# Nanobody variants against a Clostridioides difficile transcriptional regulator

The target is a transcriptional regulator from Clostridioides difficile.

Target sequence: MNNRIRQLRELKKLTQVDFGEVLGMTKNEIYNLESGRTKIKEKDIKLIISTFKVSETWLREGKGEIFKKGYEDDKKIAEITTLFMKLTPSLQDYALQQIKDLEKLQTLFIKDIRKSLK

Starting nanobody, numbered sequentially along the chain: DVQLQESGGGLVQAGGSLRLSCAASGSISSIEVIGWWRQAPGKEREFVARILNGKSTYLADSVKGRFTISIDSAENTLALQMNRLKPEDTAVYYCFAYDGSLYWGQGTQVTVSS

In silico complex, binder last:
């Protein structure tokens, strides 16, 4: 588990100082967690999972995907909603039609990729 | 890049209230982590409060029940409502944001007199 906490930090490209600042911990607390000098508490595990949307099974056992499914989609949905609400009604209609067209194109594109794979 | 600007600091008597604001250059509700740290003279920075993904709030035990953290989507600001202030709350309060990278404001001074 300690090595996976370090792995997560490095994947996010954060220093120990920055990682601690996101979690509300000091550099020394992060160093001790990553090195195994301190016992990892349930509070710390839950905090890391909720903050970085990490799979609990991966963090505890090293099994499966690192991140929970759908996390990146939730972030993109929030951004799209914000931008969409800033548009005029006619531009909202246009944007919606473009998204519909992209959905149709994606379906055809995936089908073509599957046919062309060796 | 996220640019952060704090406001609302000042001098207040013990038992009083103060509201800090942090303006962000990007959509504040889409920021993964946004919150407050504070630093008293001669001490290390101390975590105060944060909001995860515009939804889940977390406060340090030392301020729980007295401080409230919130996002004002209309103003695109992060707020820290500080009630029942104590001299121990005297510090520079820093707004911070994490959205793939970590960003800090310049800080605002809060001074609580007895």
């Amino acid at each position: 588990m300690n090595n996976r906490i370090r792995q997560l930090r490095e994947l996010k490209k954060l220093t120990q100082v920055d990682f601690g600042e996101v979690l509300g911990m000091t550099k020394n607390e992060i160093y001790n967690l990553e090195s195994g000098r301190t016992k990892i508490k349930e509070k710390d595990i839950k905090l890391i999972i909720s903050t970085f949307k990490v799979s609990e099974t991966w963090l505890r056992e090293g099994k499966g995907e690192i991140f929970k499914k759908g996390y990146e989609d939730d972030k993109k949905i929030a951004e799209i909603t914000t931008l969409f609400m800033k548009l005029t009604p006619s531009l909202q209609d246009y944007a919606l039609q473009q998204i519909k067209d992209l959905e149709k194109l994606q379906t055809l594109f995936i089908k073509d990729i599957r046919k062309s794979l060796k | 890049d996220v640019q952060l600007q704090e406001s609302g600091g000042g001098l207040v008597q013990a038992g009083g209230s103060l509201r800090l604001s942090c303006a962000a250059s990007g959509s504040i509700s889409s920021i993964e982590v946004i919150g407050w740290w504070r630093q008293a003279p001669g001490k290390e920075r101390e975590f105060v409060a944060r909001i995860l993904n515009g939804k889940s709030t977390y406060l340090a035990d030392s301020v729980k029940g007295r401080f409230t953290i919130s996002i004002d989507s209309a103003e695109n600001t992060l707020a820290l409502q500080m009630n029942r202030l104590k001299p121990e709350d005297t510090a520079v309060y820093y707004c911070f944001a994490y959205d793939g990278s970590l960003y800090w404001g310049q800080g605002t001074q809060v001074t609580v007199s007895s």

All structures and binding outcomes described here are computed predictions, not measurements.

## Phenylalanine in place of Arg50

This replacement in the binder's CDR2 underperforms in silico against the starting design, which remains the best design so far. Arg50 hydrogen-bonds to the target's Thr51, whereas the variant has no dependable pose. A rigid ring that cannot donate such a bond is probably a poor substitute for a flexible, polar side chain.

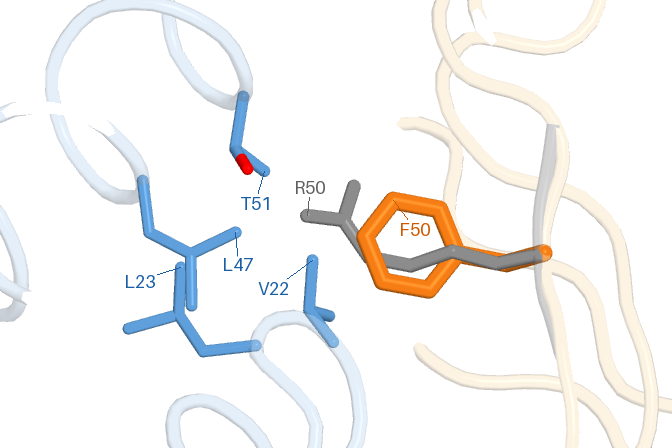
Phenylalanine (orange) in place of Arg50 (gray), overlaid on the earlier pose near target Val22, Leu23, Leu47 and Thr51 (blue). Only one of the repeated predictions is pictured each time, with dashes for its possible hydrogen bonds; the text counts only contacts that most of the models share.

## Phenylalanine in place of Glu32

The modelled interface deteriorates with this CDR1 replacement, and it is dropped. Glu32 hydrogen-bonds to the target's Tyr71 and forms a salt bridge with its Lys75. The variant cannot be placed reliably, perhaps because a bulky ring fits poorly among these residues in the starting arrangement.

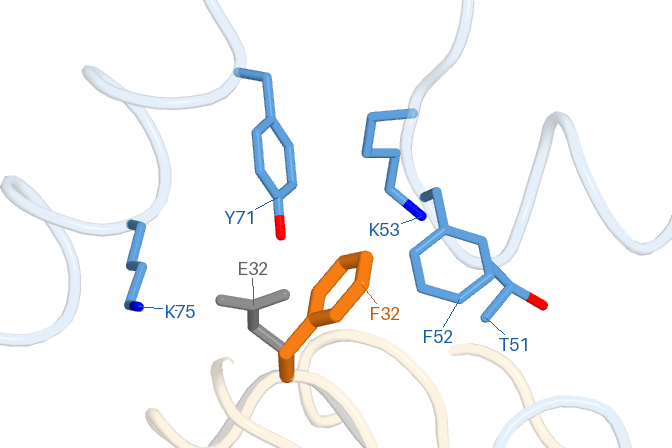
Phenylalanine in place of Glu32, overlaid on the earlier pose near target Tyr71 and Lys75.

## Threonine in place of Ser29, glutamine in place of Tyr98, leucine in place of Gly100

Together these underperform in silico and are discarded. Ser29 in CDR1 only grazes the target's Thr82, and Gly100 in CDR3 has no lasting contact. Tyr98, also in CDR3, rests against the target's hydrophobic Leu14, Val22 and Phe52. Losing that ring may explain the variant's uncertain pose, though its effect is not isolated.

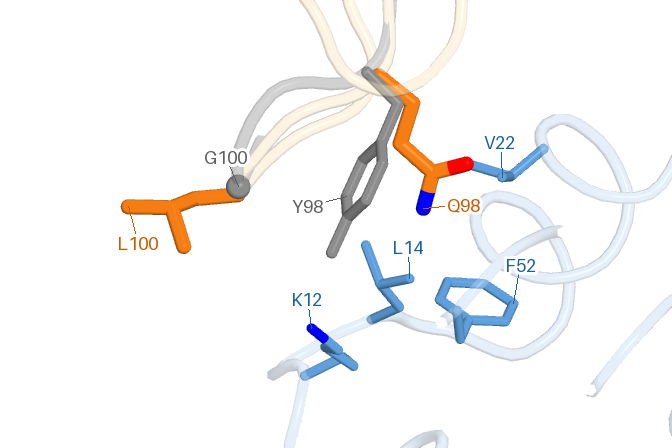
Glutamine in place of Tyr98 and leucine in place of Gly100, overlaid on the earlier pose near target Leu14, Val22 and Phe52.

## Alanine in place of Glu32, isoleucine in place of Tyr98, arginine in place of Leu102

This variant also underperforms in silico, so the starting design stands. It gives up Glu32's polar bonds, the Tyr98 ring, and the CDR3 leucine that lies against the target's Asp18 and Val22. Arginine could in principle pair with Asp18, but no clear pose emerges, and any of the replacements could be responsible.

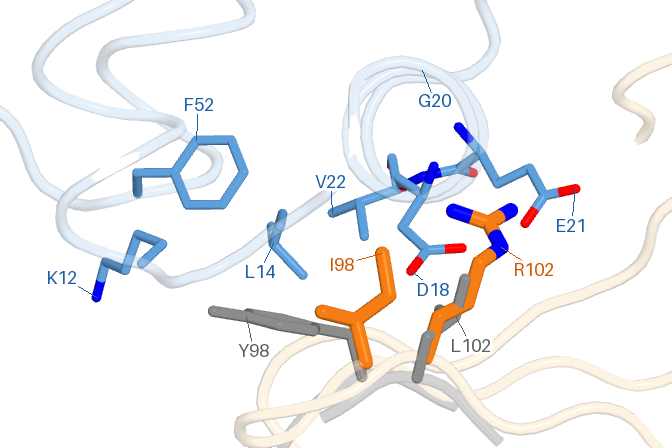
Arginine in place of Leu102 and isoleucine in place of Tyr98, overlaid on the earlier pose near target Leu14, Asp18, Val22 and Phe52.

## Aspartate in place of Asn53

The modelled interface improves, making this CDR2 variant the best design so far. The asparagine only brushes the target's Lys53 and Tyr71, while the aspartate forms a salt bridge with the lysine and a hydrogen bond with the tyrosine. The two side chains are almost the same shape, so the added negative charge is the likely source of the gain.

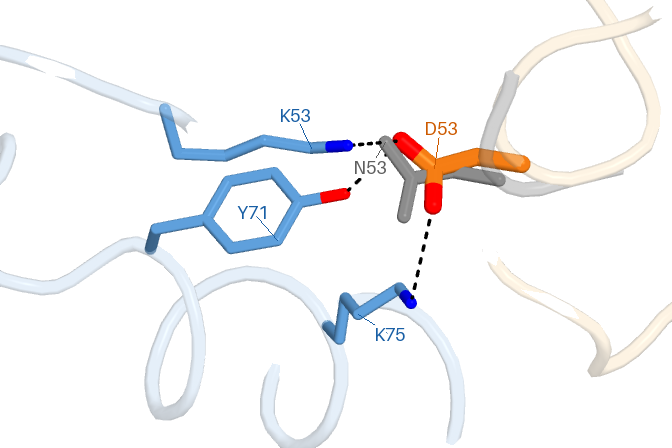
Aspartate in place of Asn53, with target Lys53, Tyr71 and Lys75.

## Lysine in place of Tyr58

In silico this CDR2 variant is about level with the best design so far, and it is not kept. Both side chains lie against the target's Leu47, and lysine adds a hydrogen bond to the backbone of target Leu23. That bond may simply offset the loss of the ring's broad surface.

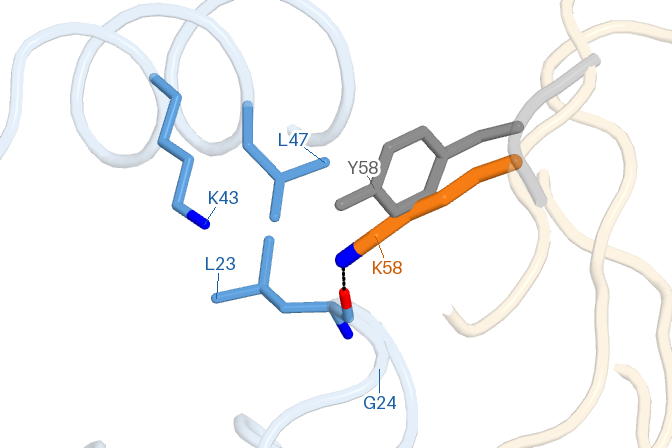
Lysine in place of Tyr58, with target Leu23, Gly24, Lys43 and Leu47.

## Isoleucine in place of Leu52, glycine in place of Asp53, tryptophan in place of Phe96

The modelled interface deteriorates sharply, and all three are dropped. In CDR2, Leu52 sits against the target's Ser50 and Thr51, and Asp53 holds the new salt bridge. Phe96 in CDR3 skims the target's Glu21 and Val22. Lost charge pairing or an oversized tryptophan could each account for the variant's unsettled pose.

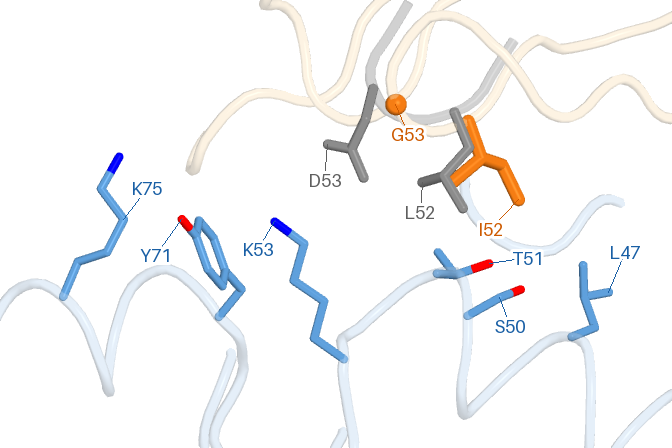
Isoleucine in place of Leu52 and glycine in place of Asp53, with target Ser50, Thr51, Lys53 and Tyr71.

## Tyrosine in place of Arg50, isoleucine in place of Leu52, histidine in place of Tyr58

This CDR2 combination underperforms in silico by a wide margin and is set aside. Beforehand, Arg50 only lightly touches the target's Leu47, Ser50 and Thr51, while Leu52 covers the latter two and Tyr58 leans on Leu47. Afterwards there is no trustworthy pose. A ring at binder position 50 is again a suspect, although the other replacements may contribute.

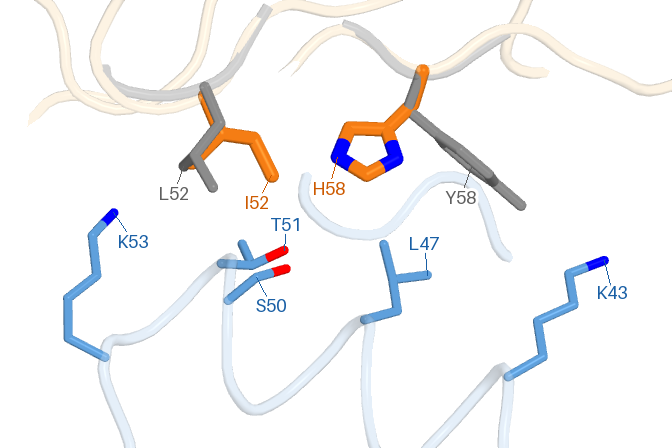
Isoleucine in place of Leu52 and histidine in place of Tyr58, overlaid on the earlier pose near target Leu47, Ser50 and Thr51.

## Methionine in place of Ser27, glycine in place of Lys55, asparagine in place of Asp99

With one replacement in each CDR, this variant outperforms the best design so far in silico and takes its place. None of these positions holds a steady target contact just before or after the change. Elsewhere in the binder, framework Trp37 gains contact with the target's Met25, and Tyr58 hydrogen-bonds to the target's Lys43. The benefit seems indirect and cannot be assigned to one replacement.

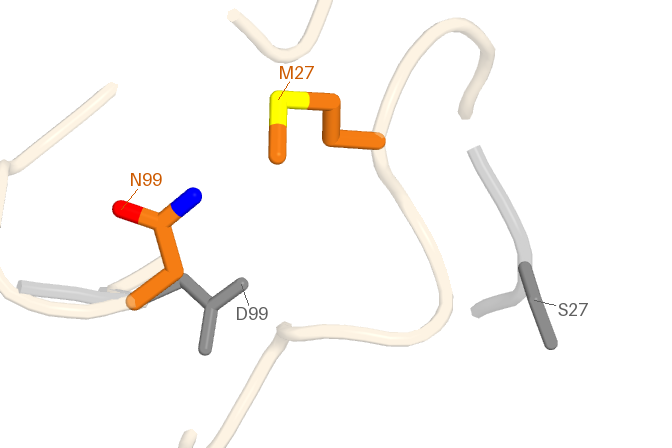
Methionine in place of Ser27 and asparagine in place of Asp99, with the old binder overlaid on the new pose and no target residue near enough to draw.

## Tyrosine in place of Arg50, tryptophan in place of Phe96, tyrosine in place of Leu102

Here the modelled interface deteriorates markedly, and nothing is kept. Arg50 had been hydrogen-bonding to the target's Thr51, with Phe96 and Leu102 near the helix carrying the target's Asp18, Glu21 and Val22. The variant's placement is unreliable, possibly because the new rings crowd these surfaces.

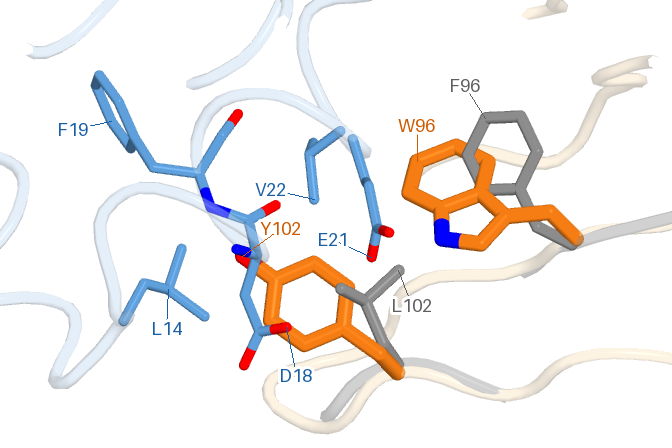
Tyrosine in place of Leu102 and tryptophan in place of Phe96, overlaid on the earlier pose near target Asp18, Glu21 and Val22.

## Phenylalanine in place of Leu52, leucine in place of Asp53, arginine in place of Tyr98

The variant underperforms heavily in silico and is discarded. It enlarges the side chain facing the target's Ser50 and Thr51, removes the partner of target Lys53, and puts a charge where Tyr98 met hydrophobic residues. Each could plausibly contribute to the lack of a settled pose.

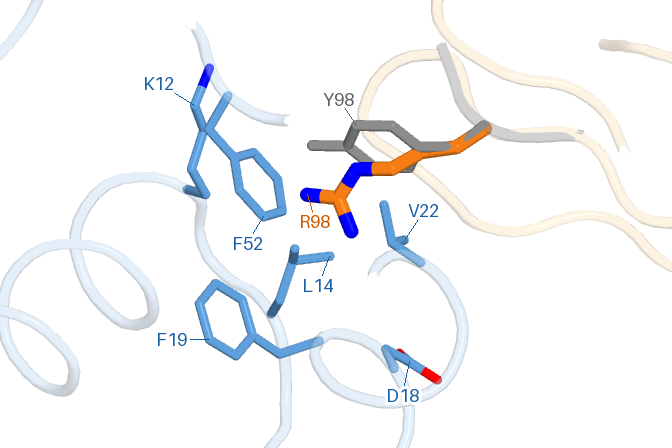
Arginine in place of Tyr98, overlaid on the earlier pose near target Leu14, Val22 and Phe52.

## Tyrosine in place of Phe96, arginine in place of Tyr98, asparagine in place of Leu102

These CDR3 replacements make the modelled interface deteriorate severely, and they are dropped. All three original residues touch the target's Val22, Phe96 only faintly, and the variant has no convincing pose. Polar groups probably suit this hydrophobic patch poorly, since burying them costs favorable contacts with water.

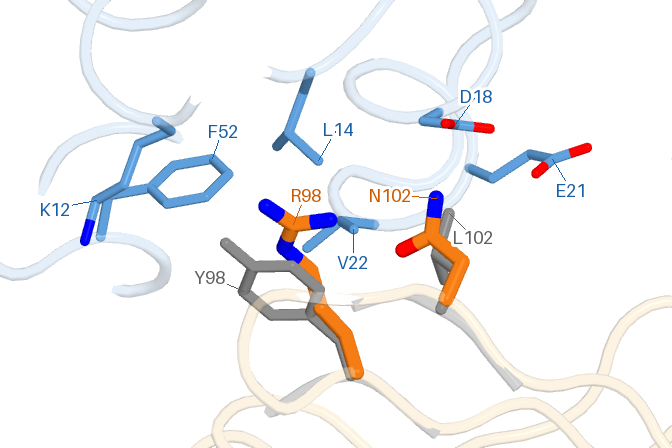
Arginine in place of Tyr98 and asparagine in place of Leu102, overlaid on the earlier pose near target Leu14, Asp18, Val22 and Phe52.

## Serine in place of Leu52

This CDR2 variant outperforms the best design so far in silico and is carried forward. Leucine lay against the target's Ser50 and Thr51, whereas serine makes no lasting contact, and the pose shifts. The contacts do not explain the gain, though a smaller side chain may let the binder settle differently.

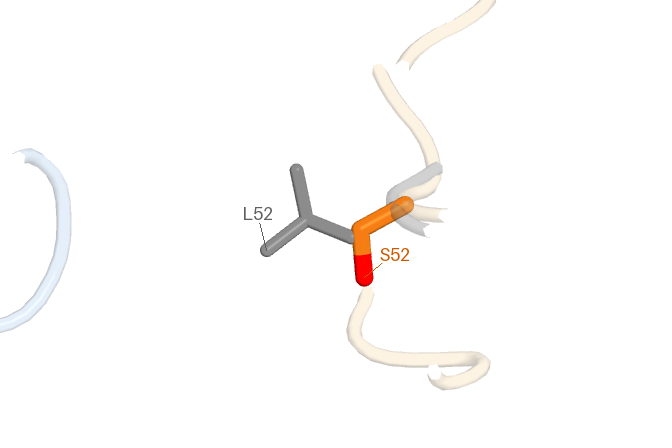
Serine in place of Leu52, with the old binder overlaid on the new pose and no target residue close enough to show.

## Lysine in place of Tyr58, alanine in place of Gly100, isoleucine in place of Leu102

The modelled interface is essentially unchanged, so the best design so far stays. Lys58 trades the tyrosine's hydrogen bond with target Lys43 for bonds to the backbone of target Leu23 and Gly24, while still touching Leu47. Gly100 grazed the target's Lys75, and alanine instead grazes its Lys12 and Leu14. Ile102 keeps the contacts with target Asp18 and Val22, suggesting that a similar-sized aliphatic residue is tolerated, and the binder's Phe96 moves against target Glu21.

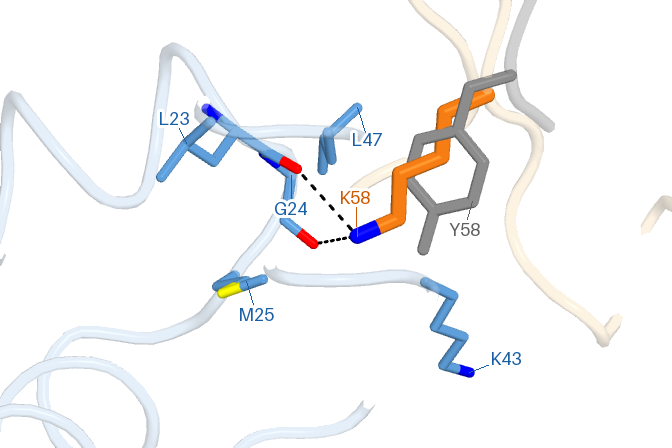
Lysine in place of Tyr58, with target Leu23, Gly24, Lys43 and Leu47.

## Tyrosine in place of Leu102

On its own, this CDR3 replacement underperforms badly in silico and is not kept. Leucine fits against the target's Asp18 and Val22, but with tyrosine no reliable pose is found. Since isoleucine was accommodated, the larger, rigid ring is the likely problem.

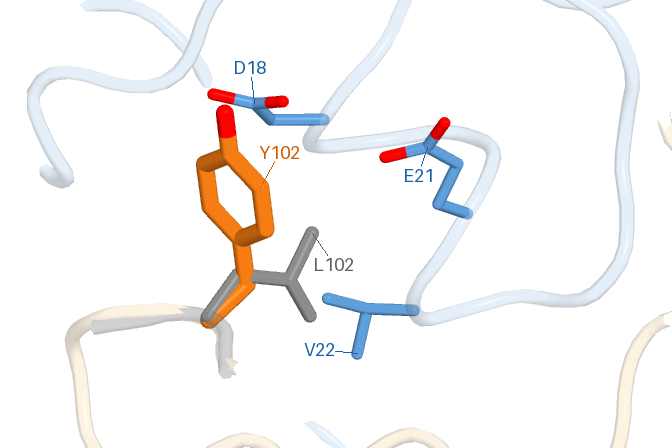
Tyrosine in place of Leu102, overlaid on the earlier pose near target Asp18, Glu21 and Val22.

## Leucine in place of Ser29, isoleucine in place of Glu32, lysine in place of Tyr58

The modelled interface improves, and this becomes the best design so far. Neither new CDR1 residue holds a steady contact, so Ser29's faint touch on target Thr82 and Glu32's bonds to target Tyr71 and Lys75 disappear. Lys58 bonds to the backbone of target Leu23 and Gly24, replacing the tyrosine's contacts with Lys43 and Leu47.

The pose shifts as well. The binder's Val33 leaves the target's Val22, but its Gly26 backbone now hydrogen-bonds to target Thr82, and its Ile28 settles against target Thr81 and Met85. Lysine at position 58 brought no gain earlier, so this new CDR1 footing may be what helps, although no replacement can be singled out.

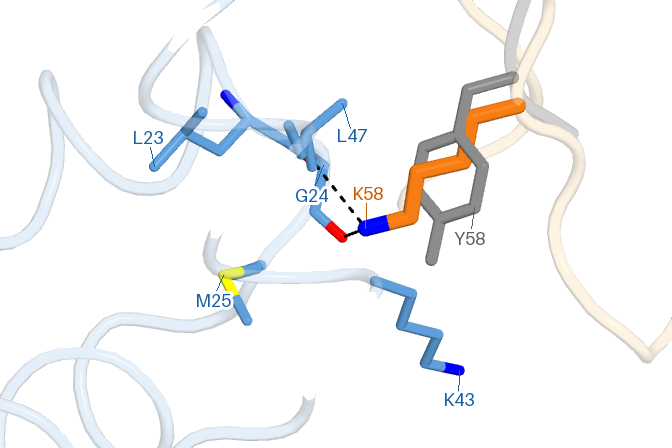
Lysine in place of Tyr58, with target Leu23, Gly24, Met25, Lys43 and Leu47.

## Tyrosine in place of Ile28, glutamine in place of Asp53, tyrosine in place of Leu102

This variant underperforms greatly in silico and is dropped. It alters Ile28's fit against the target's Thr81 and Met85, removes the charge paired with target Lys53, and puts a ring beside target Asp18. Tyrosine at position 102 may be enough to explain the uncertain pose, so little is learned about the other two.

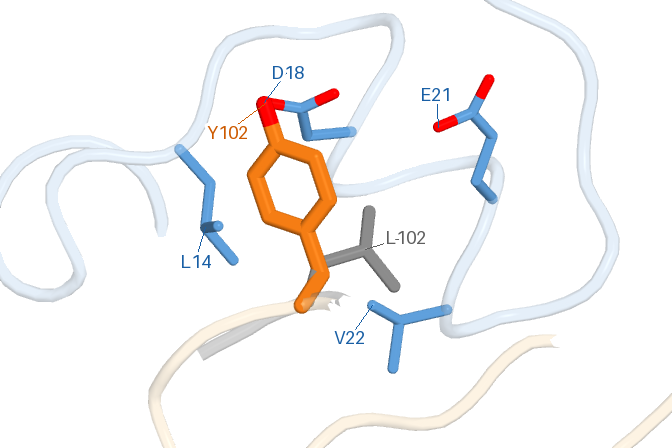
Tyrosine in place of Leu102, overlaid on the earlier pose near target Leu14, Asp18, Glu21 and Val22.

## Tyrosine in place of Leu102

The modelled interface again deteriorates steeply, leaving the best design so far unchanged. Leu102 now rests only against the target's Asp18, yet tyrosine still leaves the binder without a dependable pose. The site appears to lack room for the ring even after the shift.

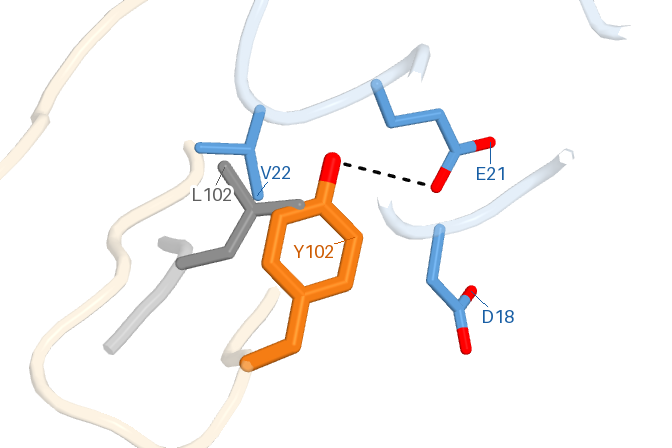
Tyrosine in place of Leu102, with target Asp18, Glu21 and Val22.

## The resulting design

The best overall is the variant that introduced Leu29, Ile32 and Lys58, which also inherits Met27, Ser52, Asp53, Gly55 and Asn99. It far outperforms the starting design in silico, although its predicted interface is only moderately confident.

Final sequence: DVQLQESGGGLVQAGGSLRLSCAASGMILSIIVIGWWRQAPGKEREFVARISDGGSTKLADSVKGRFTISIDSAENTLALQMNRLKPEDTAVYYCFAYNGSLYWGQGTQVTVSS

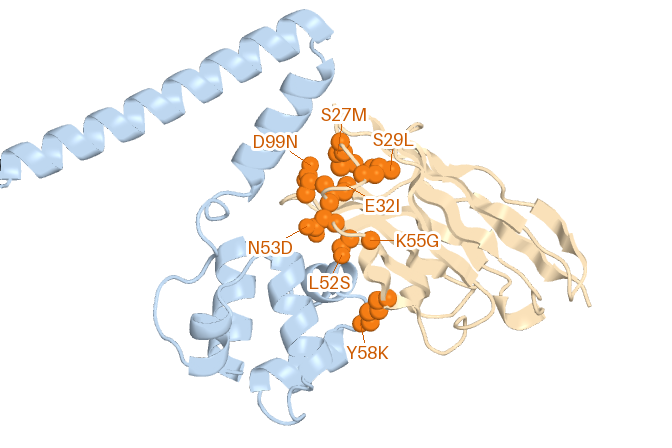
The whole final complex, with the target pale blue, the binder pale orange and side chains that differ from the start as orange spheres.

## What the predictions favor

The predictions favor a binder that covers the target from Asp18 to Met25 and the neighboring hydrophobic patch. The binder's Tyr98 lies against target Leu14, Val22 and Phe52, and every variant lacking it underperforms, though always with other replacements present. Binder position 102 favors leucine or isoleucine beside target Asp18. The framework contributes too, although it was never varied: Trp37, Arg45 and Trp104 engage target Glu21, with Arg45 forming a salt bridge, while Trp37 and Phe47 cover target Gly24.

In CDR2, the predictions favor polar side chains. Arg50 hydrogen-bonds to target Thr51 and the Val22 backbone, Asp53 pairs with target Lys53, and a small serine outperforms leucine at position 52. Position 58 accepts tyrosine or lysine. Along the target's helix from Ala78 to Met85, the binder's Gly26 backbone, aliphatic Ile28 and Asn99 provide further contact, while Glu32's original salt bridge proves dispensable.

The clearest things to avoid are tyrosine at binder position 102 and phenylalanine at 50 or, in the starting pose, at 32. Combinations that remove the charge at 53 or make CDR3's hydrophobic face more polar are also disfavored in silico.